The surface covered by this antibody Fv lies on the archaeal transposase ISC1217. It takes in the target's N-terminal segment, helical stretches rich in charged residues, and a short loop between helices.

Target sequence: MRLLIMEDYFYLLEACVRCYNACKEDFESTVRMISEARGLDPEFTKRVLLSLKERYGSTERYRRLRAQLPEEFPL

Starting design: VH: QVQLQQSGPRLVRPSQTLSLTCAISGDSVSNQYASWNWIRQSPSRGLEWLGYTFYVGGWQNDYAVSVKSRITVNPDTSRNQFTLQLNSVTPEDTALYYCARYTERGYFDYWGQGTLVTVSS VL: QSALTQPASVSGSPGQSITISCTGTSSDIGGYNAVSWYQQHPDKAPKVLLYYVNKLASGVSSRFSGSKSGNTASLTISGLQAEDQADYHCSSYDSKTGYVFGGGTKLTVL

Predicted structure:
Amino acid sequence: MRLLIMEDYFYLLEACVRCYNACKEDFESTVRMISEARGLDPEFTKRVLLSLKERYGSTERYRRLRAQLPEEFPL
Amino acid sequence: QVQLQQSGPRLVRPSQTLSLTCAISGDSVSNQYASWNWIRQSPSRGLEWLGYTFYVGGWQNDYAVSVKSRITVNPDTSRNQFTLQLNSVTPEDTALYYCARYTERGYFDYWGQGTLVTVSS
Amino acid sequence: QSALTQPASVSGSPGQSITISCTGTSSDIGGYNAVSWYQQHPDKAPKVLLYYVNKLASGVSSRFSGSKSGNTASLTISGLQAEDQADYHCSSYDSKTGYVFGGGTKLTVL
């Protein structure tokens, strides 16, 4: 069984920040753009991103990246 | 090779709970790159996605709006299976029920054999 | 009611090409590339043919191809064979409702 590790989660969070900075779109559009760029199912992308707060929310890396996204993003 | 083997009763009375089980071989229900789904098929509505359980950063669920007040999909890691519970069934819930694996690349790649469930008195 | 609209039936002769359409909205086919196609023979579970609009699933003949334009995805089957006679279903991610399917298309090979 292949496991997701911390770097996989942050890979998508960093992509989320880059995509938002470039386009300033909502969360659904950002998930779409990330998913298309990486050939991923949008539900998979979304569920990885949504799990970040519970799993890594106390880390400095999460806090710095999250601060670059709108409060309305469900991260 | 991944296989999905379904089990459960084929006749359920109205107002009761429909319960189905999908046993997995060749993969784990905890596979973080796949969701475990229930889909049903009827002549009037065709294929209809119902919901999933998915282990990504923890157990997550999502359900179709049409059933979300009545449905639960649960993993069982010790038996490597997942279940459907659909409460308060009516004859409208009569259908052929499938379990299916959905990949992170966006498709259902393995399906169970199907269980025809009839809801009638 | 199905969320995606497919023709109820199509037919073709052996050796011909046919196309099956699947029309949705901006919340599904128009907005996302997570579009897949399934073949279903009588009394069998569906089997994936294509995913992500046009990518061929493992072991599937290259006679099957896919495309989309706007809110409509298309499955094309070239060189029709008798065994292609089956039901065909499209599916898409939908940002509002999760996953959605078309109503299905019965293909008859004459």

All structures and binding changes here come from computation, not measurement. Numbering runs sequentially along each chain rather than following an antibody scheme. Binder residues are marked VH or VL, and unmarked residues are the target's. Each variant is built on and compared with the working design, the best so far.

Mutating VH tyrosine 102 to tryptophan and VL serine 95 to arginine leaves the predicted hold far looser. In CDR-H3, the tyrosine hydrogen-bonds to and rests against Asp41, while the CDR-L3 serine grazes Glu28. Both replacements add bulk, but the variant has no reliable pose, and neither can be blamed alone.

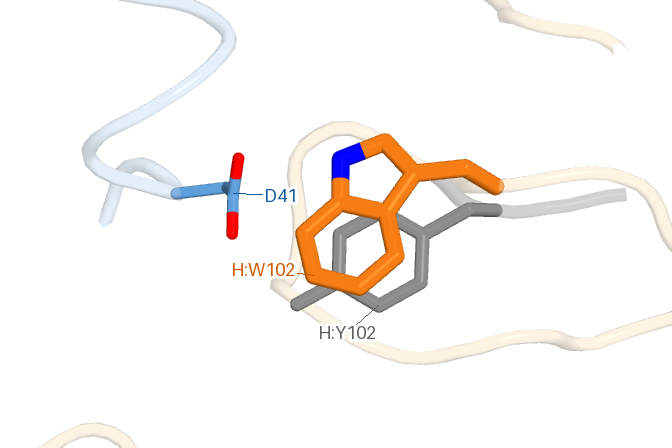
VH tyrosine 102 to tryptophan is overlaid on the earlier pose near Asp41, with the old side chain gray, the new one orange and the target blue. Each close-up shows one of several predicted models, with close polar atoms joined by dashes; the text counts only contacts that most of the models share.

For VH serine 30 to tyrosine with VH arginine 105 to leucine, computed binding is much weaker. The CDR-H1 serine only brushes Met1, whereas the CDR-H3 arginine hydrogen-bonds to the backbone of Arg38 and Gly39. A leucine side chain cannot make those bonds, which may contribute, though the variant's placement is uncertain.

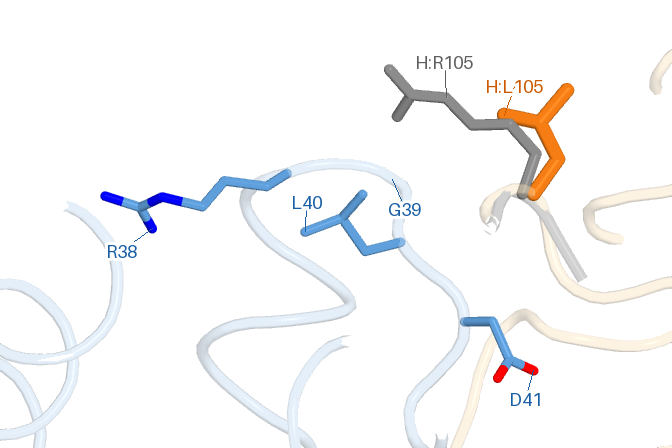
VH arginine 105 to leucine is overlaid on the earlier pose beside Arg38 through Asp41.

The VL glycine 31 to tyrosine variant is predicted to be by far the weaker binder. This CDR-L1 glycine lies just within reach of Arg32 and Glu36. No dependable pose emerges with tyrosine, and those faint contacts do not explain the loss.

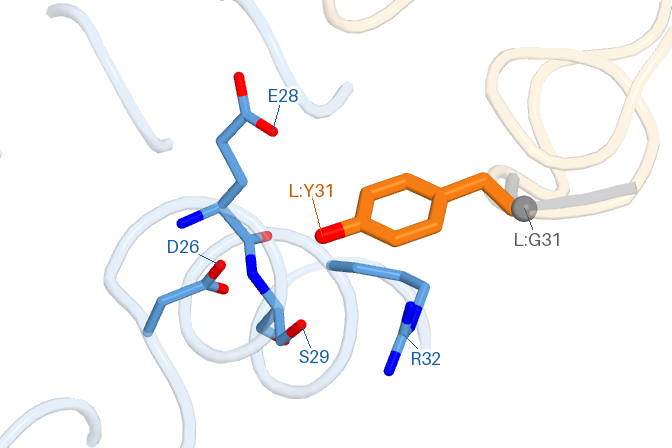
VL glycine 31 to tyrosine is overlaid on the earlier pose near Glu28 and Arg32.

Changing VH tyrosine 102 to leucine makes the modelled hold far tighter. Leucine gives up the hydrogen bond to Asp41 and scarcely reaches that residue. However, VL Tyr99 now packs against Asp41, VL Tyr52 meets Leu40, and VL Tyr93 trades a hydrogen bond to Lys46 for one to Glu43. A smaller side chain may let VL settle more closely. This becomes the working design.

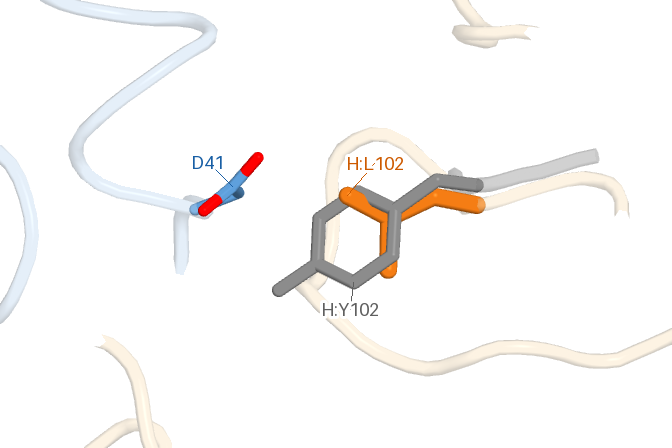
VH tyrosine 102 to leucine is shown beside Asp41.

Computed binding weakens with VH tyrosine 52 to phenylalanine. The CDR-H2 ring still lies against Glu43, but its hydrogen bonds to Glu43 and Arg47 disappear. Since the mutation removes only the hydroxyl, that group appears valuable between these opposite charges, and new bonds from VH Gln60 to Arg47 seem not to compensate.

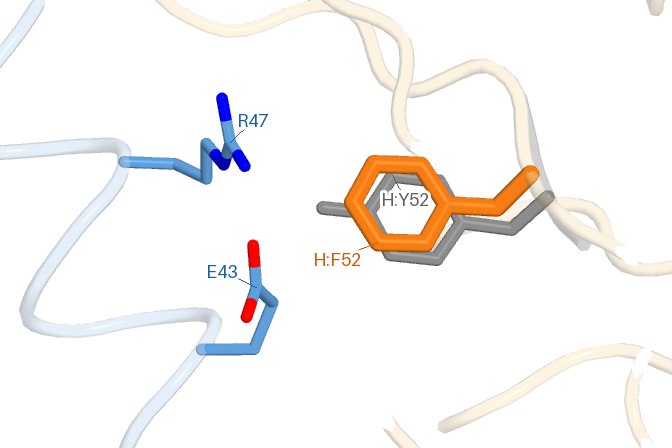
VH tyrosine 52 to phenylalanine appears with Glu43 and Arg47.

The variant combining VH serine 30 to threonine and VH valine 56 to isoleucine is expected to be the stronger binder. VH position 30 makes no lasting contact before or after. In CDR-H2, isoleucine keeps valine's contacts with Leu4, Arg47 and Val48 and adds Phe44. Fuller hydrophobic packing is plausible, although neither mutation is tested alone. Both are carried forward.

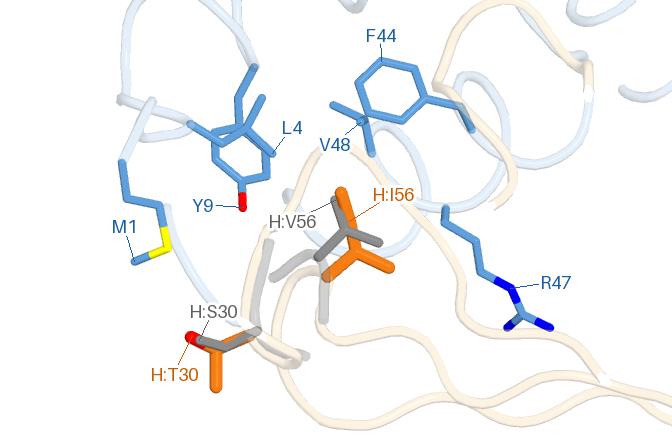
VH valine 56 to isoleucine and VH serine 30 to threonine appear with Met1, Leu4, Phe44, Arg47 and Val48.

Mutating VH glutamine 32 to asparagine leaves the predicted hold about as it was. This CDR-H1 position keeps its Leu4 contact, adds Leu3, and hydrogen-bonds to the backbone of Arg2 and Leu4. Losses may offset these gains: VH Tyr33 drops its bond to the Leu3 backbone, and VH Ile56 leaves Phe44. Glutamine stays.

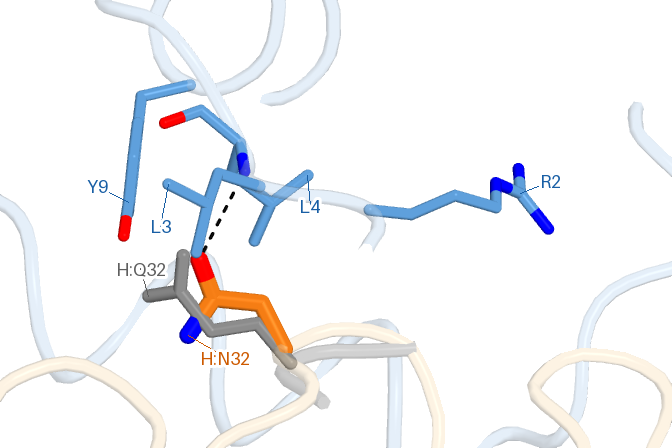
VH glutamine 32 to asparagine is drawn with Arg2, Leu3 and Leu4.

For VL tyrosine 99 to leucine, computed binding is much weaker. The CDR-L3 tyrosine both touches and hydrogen-bonds to Asp41, whereas leucine makes no stable contact. The binder shifts and VH contacts fall away too, suggesting that this tyrosine helps orient the whole Fv.

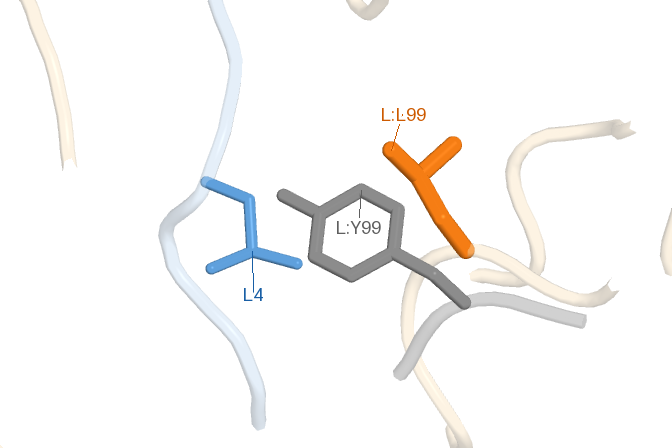
VL tyrosine 99 to leucine appears with Leu4, the old binder overlaid on the new pose.

The VH glutamate 104 to tryptophan variant is predicted to be the weaker binder. This CDR-H3 position retains its backbone bond with Asp41 and its packing against Phe44, and gains Leu40. It loses the salt bridge to Arg2, however, and VH Tyr33 moves from Leu3 toward Met1. The added packing apparently falls short of repaying these changes.

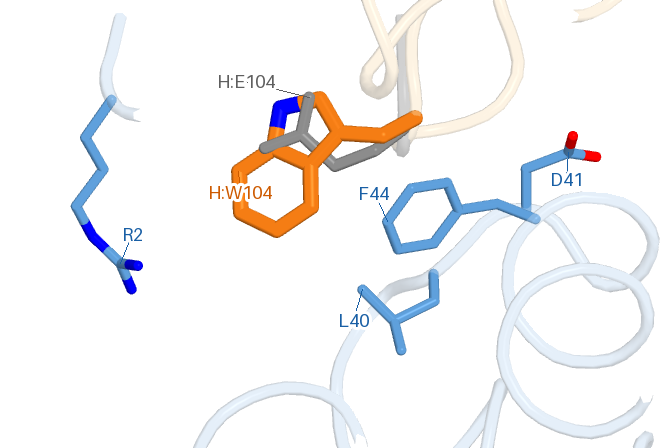
VH glutamate 104 to tryptophan is shown with Arg2, Leu40, Asp41 and Phe44.

Together, VH glutamine 32 to glutamate and VH glycine 106 to threonine greatly loosen the modelled hold. The first puts a charge where glutamine touches the nonpolar Leu4. The second adds a branched side chain where CDR-H3 skims Asp41. Either could be costly, and there is no trustworthy pose to distinguish them.

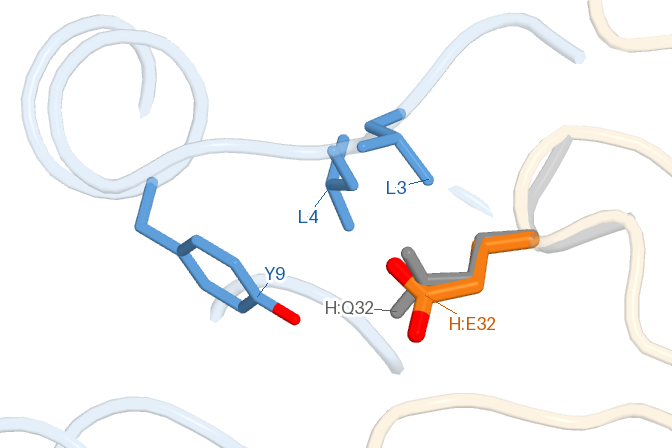
VH glutamine 32 to glutamate is overlaid on the earlier pose near Leu3, Leu4 and Tyr9.

Computed binding is weaker for VH tyrosine 33 to isoleucine. This CDR-H1 position still meets Arg2, Leu4 and Phe44, but loses its packing against Leu3 and its hydrogen bond to that residue's backbone. The salt bridge from VH Glu104 to Arg2 also goes, so tyrosine may help position the target's N-terminus.

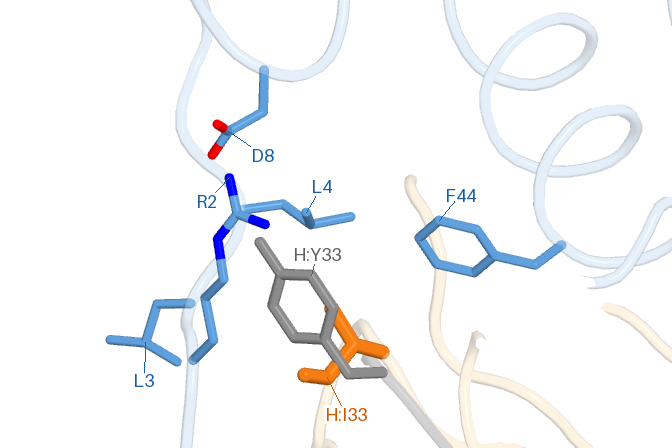
VH tyrosine 33 to isoleucine appears among Arg2, Leu3, Leu4 and Phe44.

The VH isoleucine 56 to tyrosine variant is expected to be a far weaker binder. Isoleucine fits among Leu4, Phe44, Arg47 and Val48. A long aromatic side chain may overfill this space, though the variant cannot be placed with confidence.

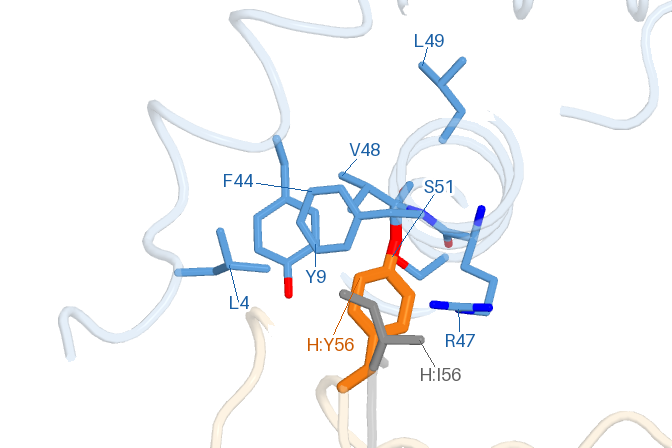
VH isoleucine 56 to tyrosine is drawn with Leu4, Phe44, Arg47 and Val48.

Changing VL asparagine 33 to histidine leaves the predicted hold essentially unchanged. Both CDR-L1 residues rest against Glu36, and histidine adds a hydrogen bond to it. Such a bond may merely replace one to water. The working design keeps asparagine.

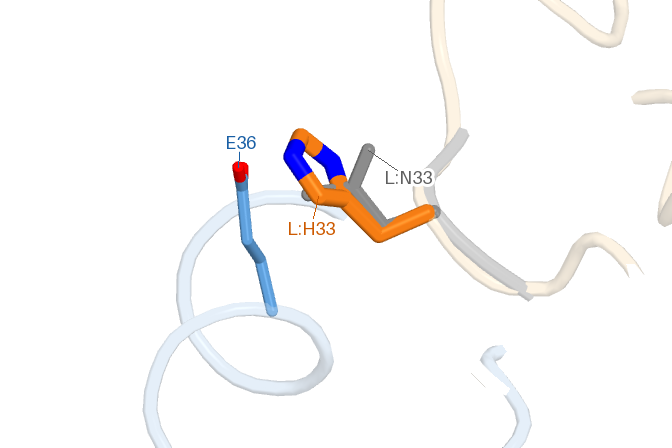
VL asparagine 33 to histidine is shown beside Glu36.

For VL glycine 31 to tyrosine, now made in the current working design, computed binding is tighter. Where glycine only grazes Arg32, the ring lies against both Arg32 and Glu28. VL Tyr93 also regains its bond to Glu43, although VH Ile56 loses Phe44. The contrast with the earlier attempt suggests that the intervening VH mutations let the ring be accommodated. This mutation is carried forward.

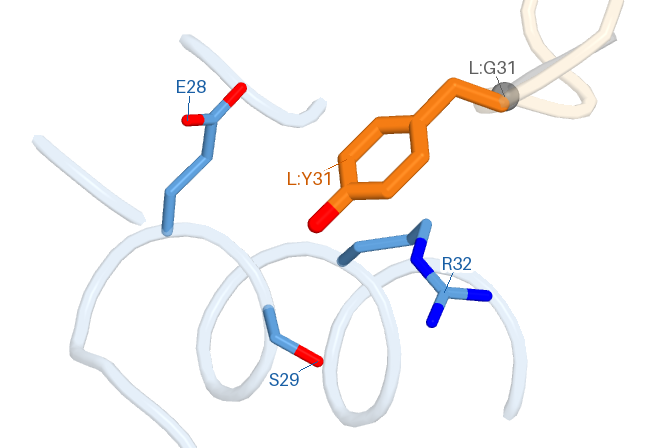
VL glycine 31 to tyrosine appears with Glu28, Ser29 and Arg32.

The variant with VH glutamine 32 to isoleucine and VH glutamine 60 to leucine is predicted to be much the weaker binder. The first position exchanges Leu4 for Ile5, and the second, in CDR-H2, nearly loses Arg47. The pose moves, taking VH Tyr33 and VH Ile56 off Leu4. That disruption probably matters, but cannot be assigned to one mutation.

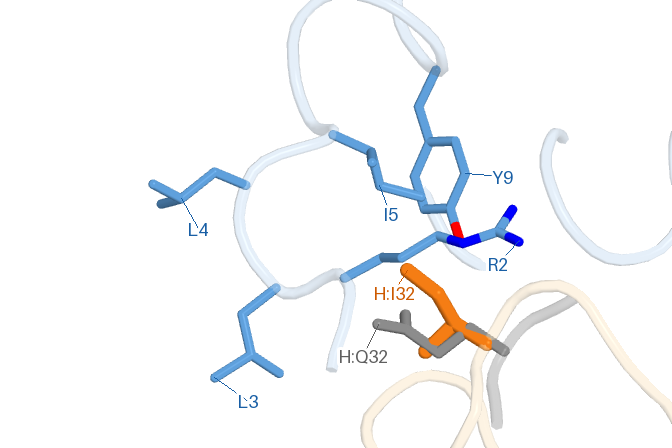
VH glutamine 32 to isoleucine is shown with Arg2 through Ile5.

Mutating VH glutamate 104 to tyrosine leaves the modelled hold about the same. Like tryptophan, tyrosine loses the Arg2 salt bridge, keeps the Asp41 backbone bond, and touches Leu40 and Phe44. It also reaches Met1, which may help it break even. Glutamate is retained.

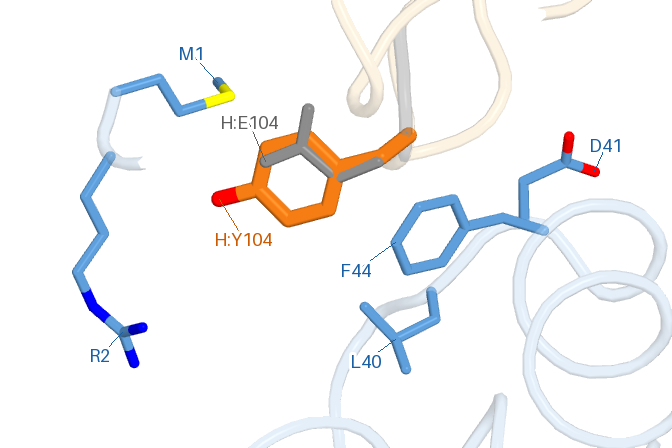
VH glutamate 104 to tyrosine appears with Met1, Arg2, Leu40, Asp41 and Phe44.

Computed binding falls sharply for VH glycine 106 to leucine with VL serine 95 to phenylalanine. The glycine sits at the edge of Asp41, and the serine now touches and hydrogen-bonds to Glu28. Crowding or loss of the hydroxyl could be responsible, but the predicted pose is too uncertain to say.

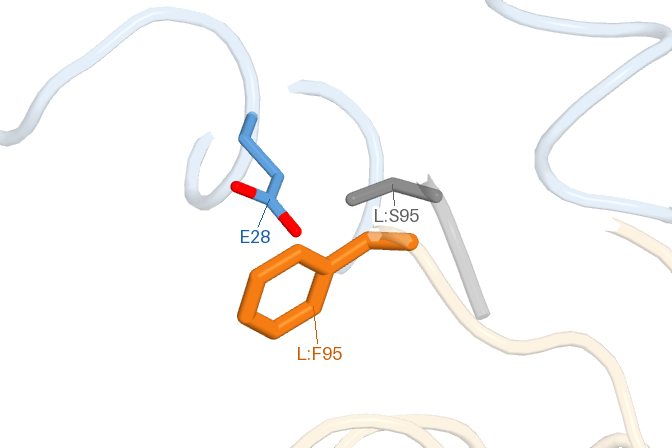
VL serine 95 to phenylalanine is overlaid on the earlier pose beside Glu28.

The variant pairing VL tyrosine 52 to histidine with VL tyrosine 93 to glutamine is expected to be a much weaker binder. The first tyrosine, in CDR-L2, hydrogen-bonds to the backbone of Ser35, Glu36 and Leu40. The second, in CDR-L3, covers Pro42 and bonds to Glu43. Shorter residues may not span these distances, though no reliable pose shows which mutation matters.

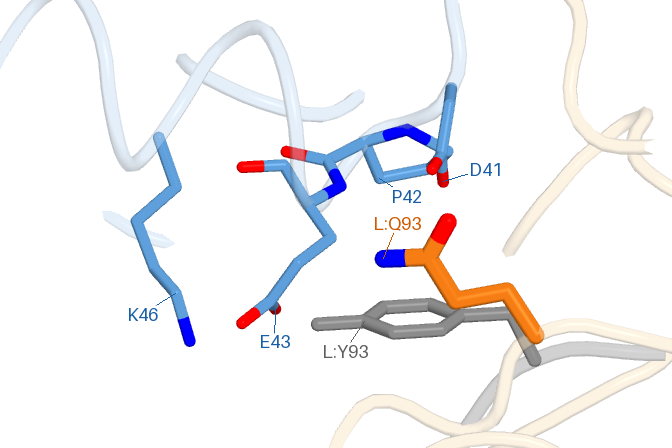
VL tyrosine 93 to glutamine is overlaid on the earlier pose near Pro42, Glu43 and Lys46.

The best design overall carries VH serine 30 to threonine, VH valine 56 to isoleucine, VH tyrosine 102 to leucine and VL glycine 31 to tyrosine. It is predicted to bind far more strongly than the start, with a confidently modelled interface.

Final design: VH: QVQLQQSGPRLVRPSQTLSLTCAISGDSVTNQYASWNWIRQSPSRGLEWLGYTFYIGGWQNDYAVSVKSRITVNPDTSRNQFTLQLNSVTPEDTALYYCARLTERGYFDYWGQGTLVTVSS VL: QSALTQPASVSGSPGQSITISCTGTSSDIGYYNAVSWYQQHPDKAPKVLLYYVNKLASGVSSRFSGSKSGNTASLTISGLQAEDQADYHCSSYDSKTGYVFGGGTKLTVL

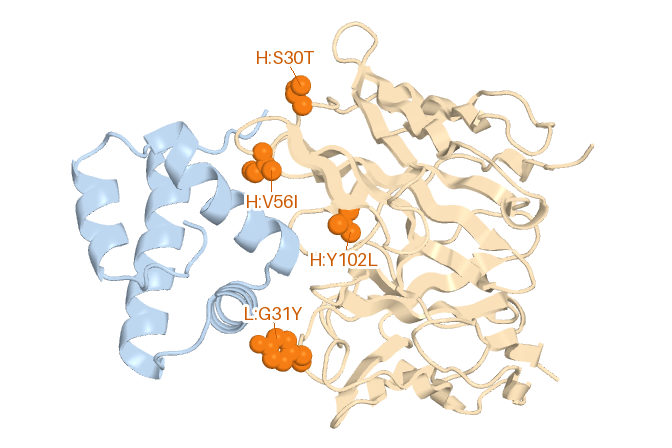
The whole final complex has the target in pale blue and the binder in pale orange, with side chains that differ from the start as orange spheres.

Against this target, the predictions favor tyrosines that both pack and hydrogen-bond: VH Tyr33 at the N-terminal segment, VH Tyr52 at Glu43 and Arg47, and VL Tyr99 at Asp41. VL Tyr52, VL Tyr93 and VH Arg105 also grip the region around the short loop, although they are tested only in paired mutations.

Side-chain size matters as well. The predictions favor leucine over tyrosine at VH 102 and a branched aliphatic residue at VH 56, facing Leu4 and Val48. Tyrosine at VL 31 is favored alongside the retained VH mutations, but not in the starting design. VH 104 accepts glutamate or tyrosine, VH 32 glutamine or asparagine, and VL 33 asparagine or histidine.

The predictions argue against removing the anchoring tyrosines or placing tyrosine at VH 56 or tryptophan at VH 104. More tentatively, since the evidence comes from pairs, they favor keeping VH 106 and VL 95 small.